The target is a DUF4286 domain-containing protein.

Target sequence: MIIYNVTVKVEAGIADAWLEWLLNEHIPDIMATECFSDYKVVRLLEVDDTEGPTYAIQYHADSKALYNHYIIKHAADMRQKSFDKWGERFIAFRSVMQIVK

Starting minibinder: FEKAVRMIKGILPVLFADLKDKEIDFDFGDKTVHVKIKFIDGKKSAIVTITMVDNGKIYEVTFKQKVN

Co-folded model of the target and the binder:
Amino acid sequence: MIIYNVTVKVEAGIADAWLEWLLNEHIPDIMATECFSDYKVVRLLEVDDTEGPTYAIQYHADSKALYNHYIIKHAADMRQKSFDKWGERFIAFRSVMQIVK
Amino acid sequence: FEKAVRMIKGILPVLFADLKDKEIDFDFGDKTVHVKIKFIDGKKSAIVTITMVDNGKIYEVTFKQKVN
């Protein structure tokens, strides 16, 4: 099982609206691609929150092939939606992980 | 660019956790901000370089950050 992890720091002033949008619109759009079977949203503790909170969204793909399909076919569009809505009011980076146990 | 640097500085402890040199791309608006981390002084400190290219113009900052 593959975890596609997206870590996002979001401006304090939009954080509540961004989280609402994330849960009600963005995650549903991503899940509708059928590349992922589950997700978790967590907030990072013990980090500097001066500029705003930091969240990680962990999408679970049943295979590397499904993850690769998402990256190739859908990822750019989903990034565009985030930029269209929020502009430069968040910063994000990505990592990919495999569940060992 | 300065906003991206401030936001990335707040995440450095997460990026430092495995104590391995790395390069990471961040999304910032429609731009990519590149971060290079090189550990020095027996991994007590790191050199952090943050770079962004915007319309052909290069923005870059390099600083030393204490690990912890």

Every structure and binding outcome here comes from prediction, and none has been measured.

## Design 1

The starting binder is the first template, and three mutations go into its first helix: Lys3 to Tyr, Arg6 to Tyr and Gly10 to Tyr. Lys3 and Arg6 form salt bridges with target Glu11 and Glu51, respectively, while Gly10 makes a backbone hydrogen bond with target Asp48.

Predicted binding is sharply reduced. Hydrogen bonds replace both salt bridges, and Tyr10 lies against target Lys9, Asp48, Thr50 and Glu51 without the backbone bond. Binder Met7 also loses part of its packing, so lost charge and added bulk may both contribute.

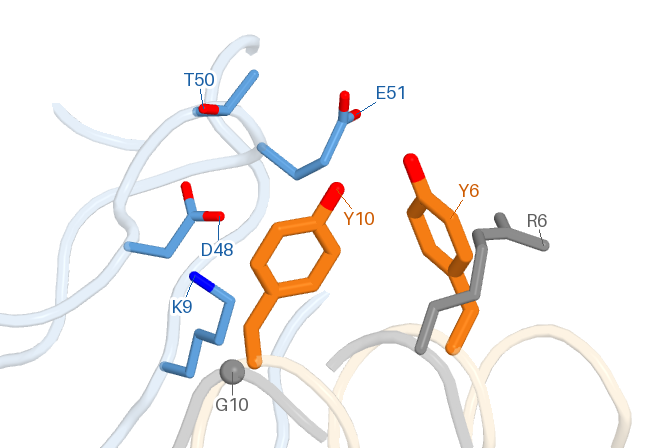
Gly10 to Tyr and Arg6 to Tyr near target Lys9, Asp48, Thr50 and Glu51, with old side chains gray, new ones orange and target residues blue. Throughout, dashed lines are the polar contacts of just the one model drawn; the text goes by what most predictions agree on, which may be fewer bonds.

## Design 2

Here the mutations are Lys3 to His and, in the first strand, Asp27 to Glu. Lys3 pairs with target Glu11; Asp27 bridges to target Arg79 and Arg94 and bonds to Ala92 backbone to backbone.

Predicted binding is essentially unchanged, and the template stays. His3 hydrogen-bonds to Glu11. Glu27 keeps the Ala92 bond and Arg94 bridge, but now packs against Arg79. Neither the Glu11 nor the Arg79 salt bridge appears essential.

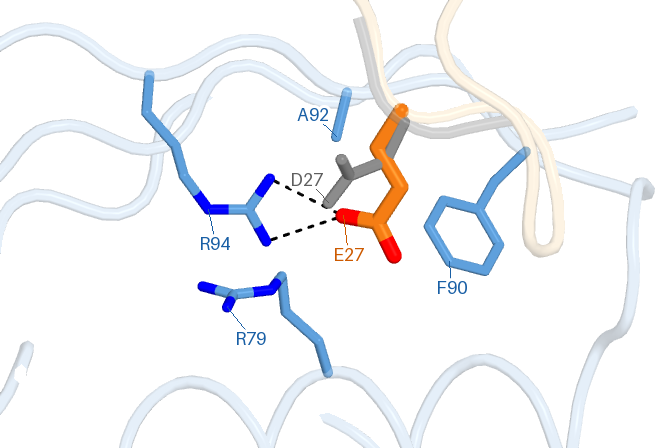
Asp27 to Glu with target Arg79, Phe90, Ala92 and Arg94.

## Design 3

Gly10 to Thr accompanies Leu15 to Ile. The glycine bonds to the backbone of target Asp48, and the leucine rests on target Phe93.

The pair leaves predicted binding about where it was and is not kept. Thr10 gives up the backbone bond but hydrogen-bonds to target Lys9 and packs against Asp48 and Glu51, which may compensate. Ile15 only grazes Phe93.

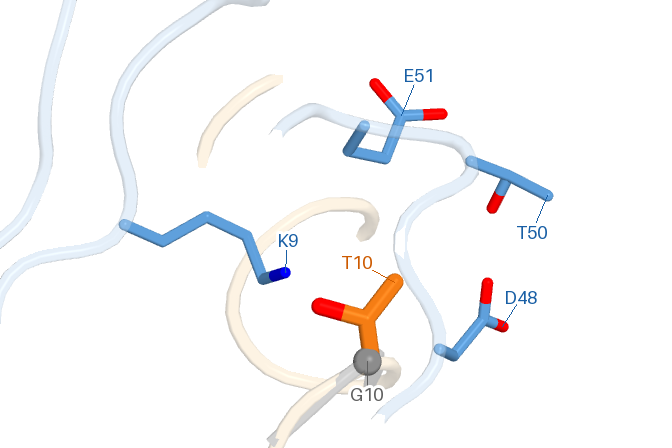
Gly10 to Thr among target Lys9, Asp48, Thr50 and Glu51.

## Design 4

This design combines Arg6 to His, Val14 to Leu and Leu15 to Ile. In the template, Arg6 pairs with target Glu51, Val14 brushes target Leu44 and Val47, and Leu15 meets target Phe93.

There is a large reduction in predicted binding. His6 offers Glu51 a hydrogen bond in place of the salt bridge. Leu14 reaches Leu44 and Phe93, while Ile15 has no lasting contact. Since Ile15 is tolerated in design 3, suspicion falls on the lost charge or the larger residue 14.

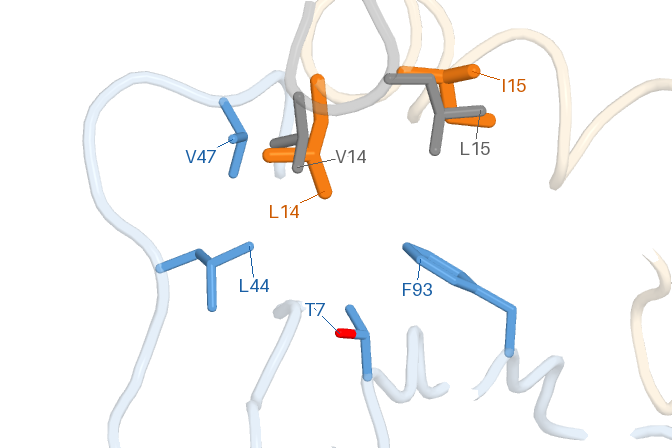
Val14 to Leu and Leu15 to Ile with target Thr7, Leu44, Val47 and Phe93.

## Design 5

The binder's strands receive Phe26 to Leu, Phe28 to Leu and Lys31 to Gln. Phe26 covers target Ile91, Ala92 and Phe93; Phe28 lies on target Glu88 and Ile91; Lys31 forms a salt bridge with Glu88.

Predicted binding is greatly reduced, and the model cannot place the binder reliably. Shrinking both rings while removing a charge plausibly takes too much from the strand side of the interface.

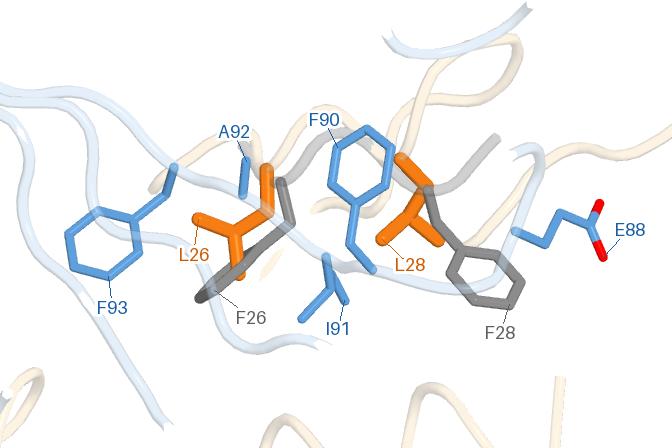
Phe26 to Leu and Phe28 to Leu, overlaid on the template's pose, with target Glu88, Phe90, Ile91, Ala92 and Phe93.

## Design 6

Ile11 to Val is paired with Leu15 to Ile, at helix positions that contact target Lys9 and Phe93, respectively.

Predicted binding holds roughly level, so the template stands. Val11 lightly touches target Lys9, Thr54 and Phe93, Ile15 sits on Phe93, and binder Gly10 loses its bond to target Asp48. This face seems to accept modest aliphatic swaps.

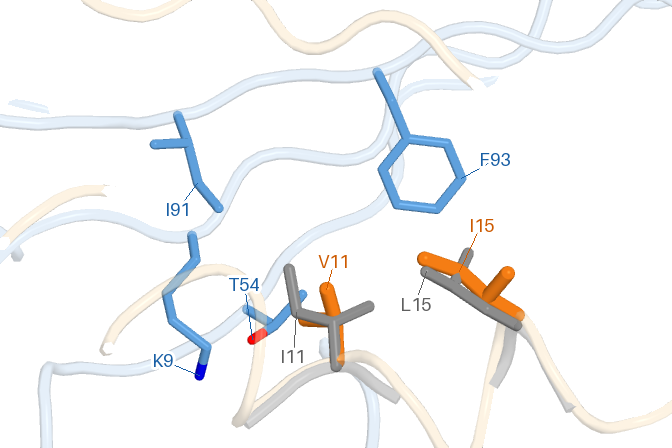
Ile11 to Val and Leu15 to Ile with target Lys9, Thr54, Ile91 and Phe93.

## Design 7

The mutations are Ile8 to Phe, Ile24 to Met and Phe26 to Tyr. Helix residue Ile8 touches target Ile91, strand residue Ile24 touches target Phe93, and Phe26 spans both.

Predicted binding is much reduced. Phe8 contacts Phe93 instead of Ile91, Met24 stays on Phe93, and Tyr26 loses target Ala92. The hydrophobic cluster may fit too closely for an extra ring and hydroxyl, though no single mutation can be blamed.

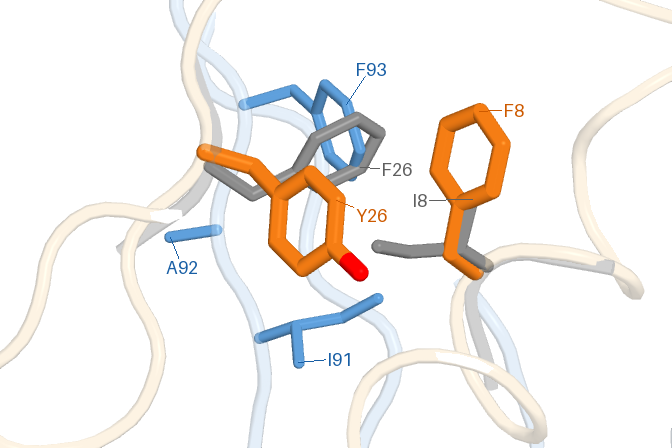
Phe26 to Tyr and Ile8 to Phe beside target Ile91, Ala92 and Phe93.

## Design 8

Ile24 to Met now comes with Gly29 to Arg. Ile24 leans on target Phe93, while Gly29, in the loop after the first strand, skims target Phe83, Gly87, Glu88 and Phe90.

The result is a steep reduction in predicted binding, with no trustworthy pose. The loop may need glycine's small size or backbone freedom, but Met24, shared with design 7, could also be responsible.

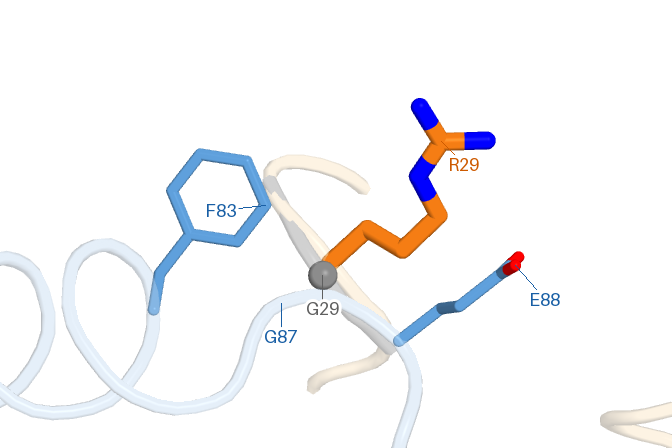
Gly29 to Arg near target Phe83, Gly87 and Glu88.

## Design 9

The helix takes Lys3 to Thr, Arg6 to His and Ile11 to Tyr. The original residues contact target Glu11, Glu51 and Lys9, respectively.

Predicted binding is heavily reduced, and the binder's placement is uncertain. Removing both positive charges while adding a ring to the contact face is a plausible cause, echoing design 1.

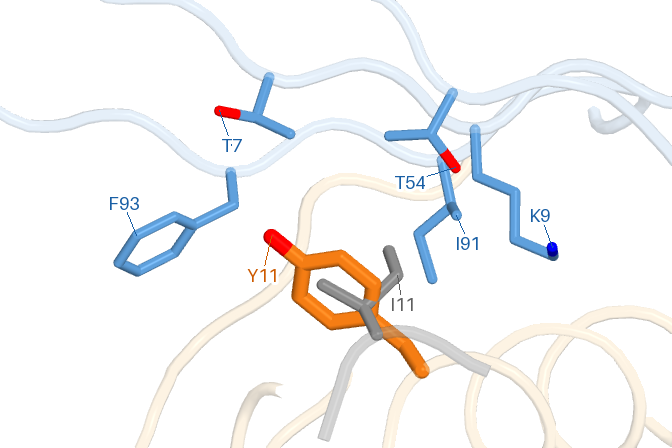
Ile11 to Tyr with target Thr7, Lys9, Thr54, Ile91 and Phe93.

## Design 10

Pro13 to Asn changes the first helix and Val33 to Ile the second strand. Neither original residue has a persistent target contact.

Predicted binding is improved, and this becomes the template. Asn13 hydrogen-bonds to the backbone of target Glu46, while Ile33 stays clear of the target. Binder Ile11 shifts from target Lys9 to Phe93, and Met7 and Ile8 shed some packing. The new bond may help, as may removing a helix-distorting proline, but Ile33 could contribute through the fold.

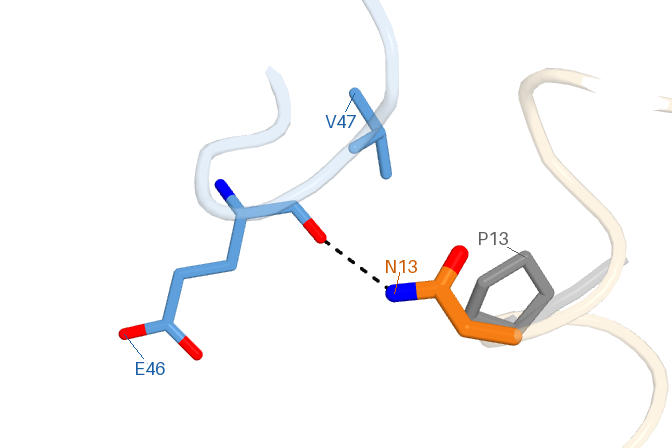
Pro13 to Asn beside target Glu46 and Val47.

## Design 11

Two loop neighbors change, Gly29 to Trp and Asp30 to Gly. Gly29 skims target Phe83, Gly87 and Glu88; Asp30 rests on Phe83, near the like charge of Glu88.

Predicted binding is reduced by a wide margin. Trp29 packs against those same target residues, but Gly30 hardly reaches Phe83 and binder Lys31 loses its salt bridge to Glu88. As in design 8, a large residue 29 may distort the loop.

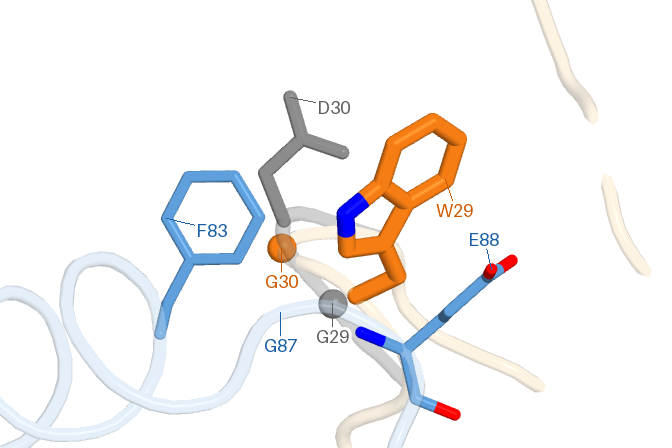
Gly29 to Trp and Asp30 to Gly with target Phe83, Gly87 and Glu88.

## Design 12

Phe28 to Tyr, Thr32 to Ile and Ile50 to Ala fall in the first, second and third strands. Only Phe28 engages the target, at Glu88 and Ile91.

This set brings improved predicted binding and becomes the template. Tyr28 keeps Glu88 but leaves Ile91, and the other two positions remain off the interface. The contacts do not explain the gain, which might arise within the binder's own sheet.

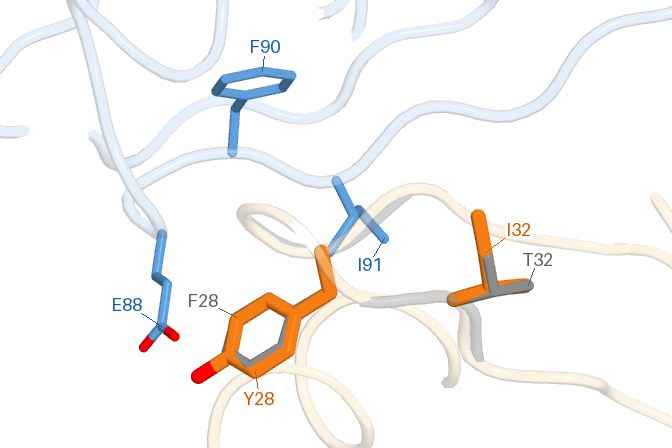
Phe28 to Tyr and Thr32 to Ile, shown with target Glu88, Phe90 and Ile91.

## Design 13

Next come Phe26 to Leu, Asp30 to Ser and Lys31 to Met. Phe26 sits on target Ile91 and Phe93, Asp30 on target Phe83, and Lys31 pairs with target Glu88.

Predicted binding is strongly reduced. Leu26 and Ser30 keep their packing partners, but Met31 scarcely meets Glu88. The lost salt bridge and the smaller residue 26, both shared with design 5, are the likeliest causes.

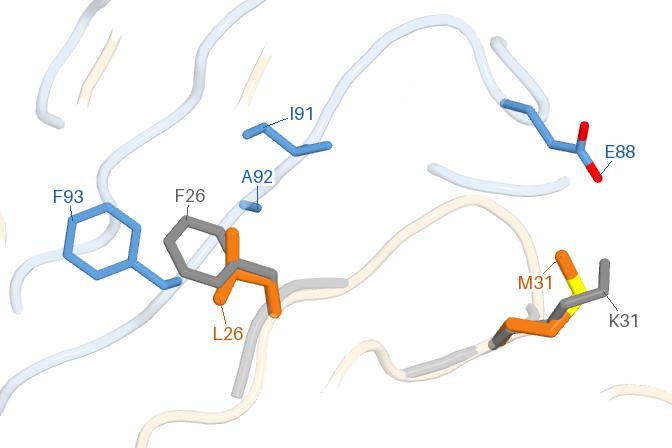
Phe26 to Leu and Lys31 to Met with target Glu88, Ile91, Ala92 and Phe93.

## Design 14

This design carries Met7 to Ile, Asn13 to Arg and Tyr28 to Thr. Met7 nestles among target Lys9, Val10, Glu11, Glu51 and Ile91; Asn13 bonds to target Glu46, and Tyr28 lies on target Glu88.

A large reduction in predicted binding follows, and no dependable pose emerges. Branched isoleucine may lack methionine's reach, although the lost asparagine and ring are also candidates.

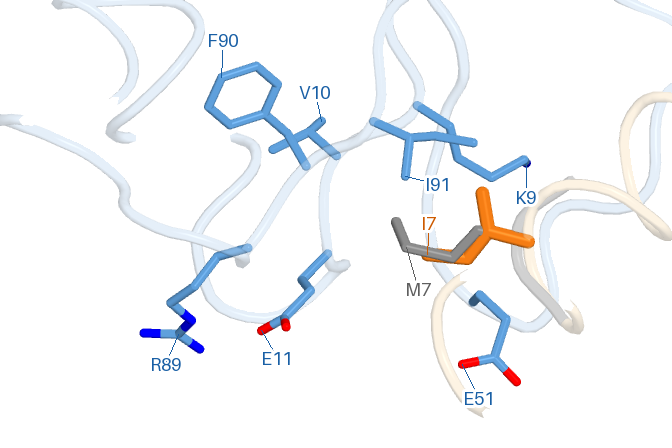
Met7 to Ile, overlaid on the template's pose, with target Lys9, Val10, Glu11, Glu51, Arg89, Phe90 and Ile91.

## Design 15

The helix mutations are Arg6 to Lys, Gly10 to Arg and Leu15 to Phe. The template residues meet target Glu51, the Asp48 backbone and Phe93, respectively.

Predicted binding is substantially reduced. Yet Lys6 keeps its salt bridge, Phe15 packs on Phe93, and Arg10 retains the backbone bond while adding bridges to Asp48 and Glu51. These contacts give no reason for the loss; the bulk at 10 or 15 may carry a hidden cost.

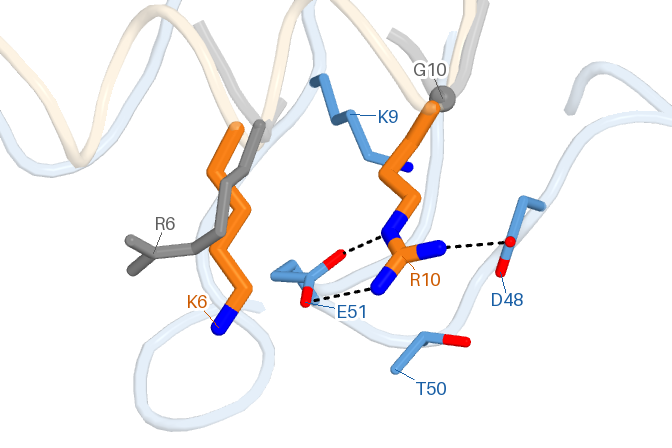
Gly10 to Arg and Arg6 to Lys with target Lys9, Asp48, Thr50 and Glu51.

## Design 16

Gly10 to Ser is combined with Ile11 to Phe. Gly10 bonds to the backbone of target Asp48, and Ile11 touches target Thr54 and Phe93.

Predicted binding is reduced considerably. Ser10 trades the backbone bond for one to target Lys9. Phe11 additionally reaches target Thr7 and Lys9, while binder Met7 slips off target Val10 and Glu11. Because Thr10 and Val11 are tolerated earlier and Tyr11 features in another large loss, the ring is the likelier cause.

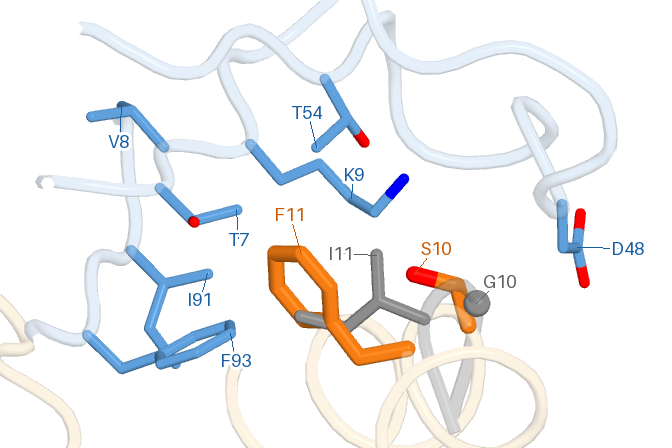
Ile11 to Phe and Gly10 to Ser with target Thr7, Val8, Lys9, Asp48, Thr54, Ile91 and Phe93.

## What the predictions favor

The best overall is design 12, carrying Pro13 to Asn, Phe28 to Tyr, Thr32 to Ile, Val33 to Ile and Ile50 to Ala. Its interface is confidently modelled, and its predicted binding is greatly improved over the start.

Final sequence: FEKAVRMIKGILNVLFADLKDKEIDFDYGDKIIHVKIKFIDGKKSAIVTATMVDNGKIYEVTFKQKVN

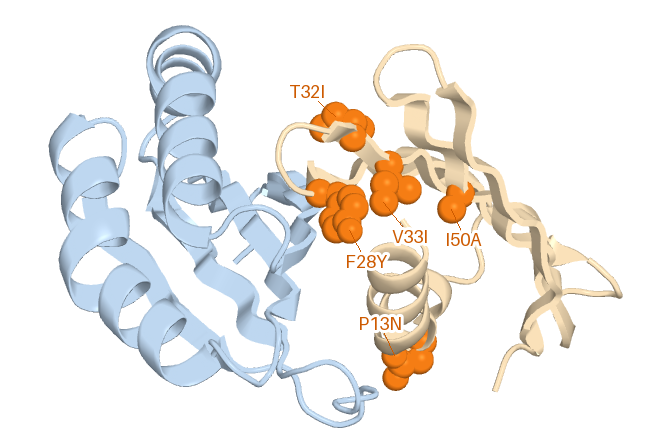
The final complex, with the target pale blue, the binder pale orange and side chains that differ from the start as orange spheres.

The predictions favor a closely fitted hydrophobic surface over target Ile91 and Phe93, built from binder Met7, Ile8, Ile11, Leu15, Ile24 and Phe26. Small aliphatic swaps are tolerated at 11 and 15. Binder position 27 suits an acid that pairs with target Arg94 while its backbone bonds to Ala92, and position 28 suits an aromatic ring against target Glu88.

Around this center, the models favor Arg6 facing target Glu51, Lys31 facing Glu88, lysine or histidine at 3 facing Glu11, and Asn13 within reach of the Glu46 backbone. Binder position 10 is best kept small and position 29 glycine.

The changes to avoid are new rings on the helix's contact face, large residues at 10 or 29, replacement of Phe26, and loss of charge at 6 or 31. Each accompanies large predicted losses, though always alongside other mutations, so these are patterns rather than isolated effects.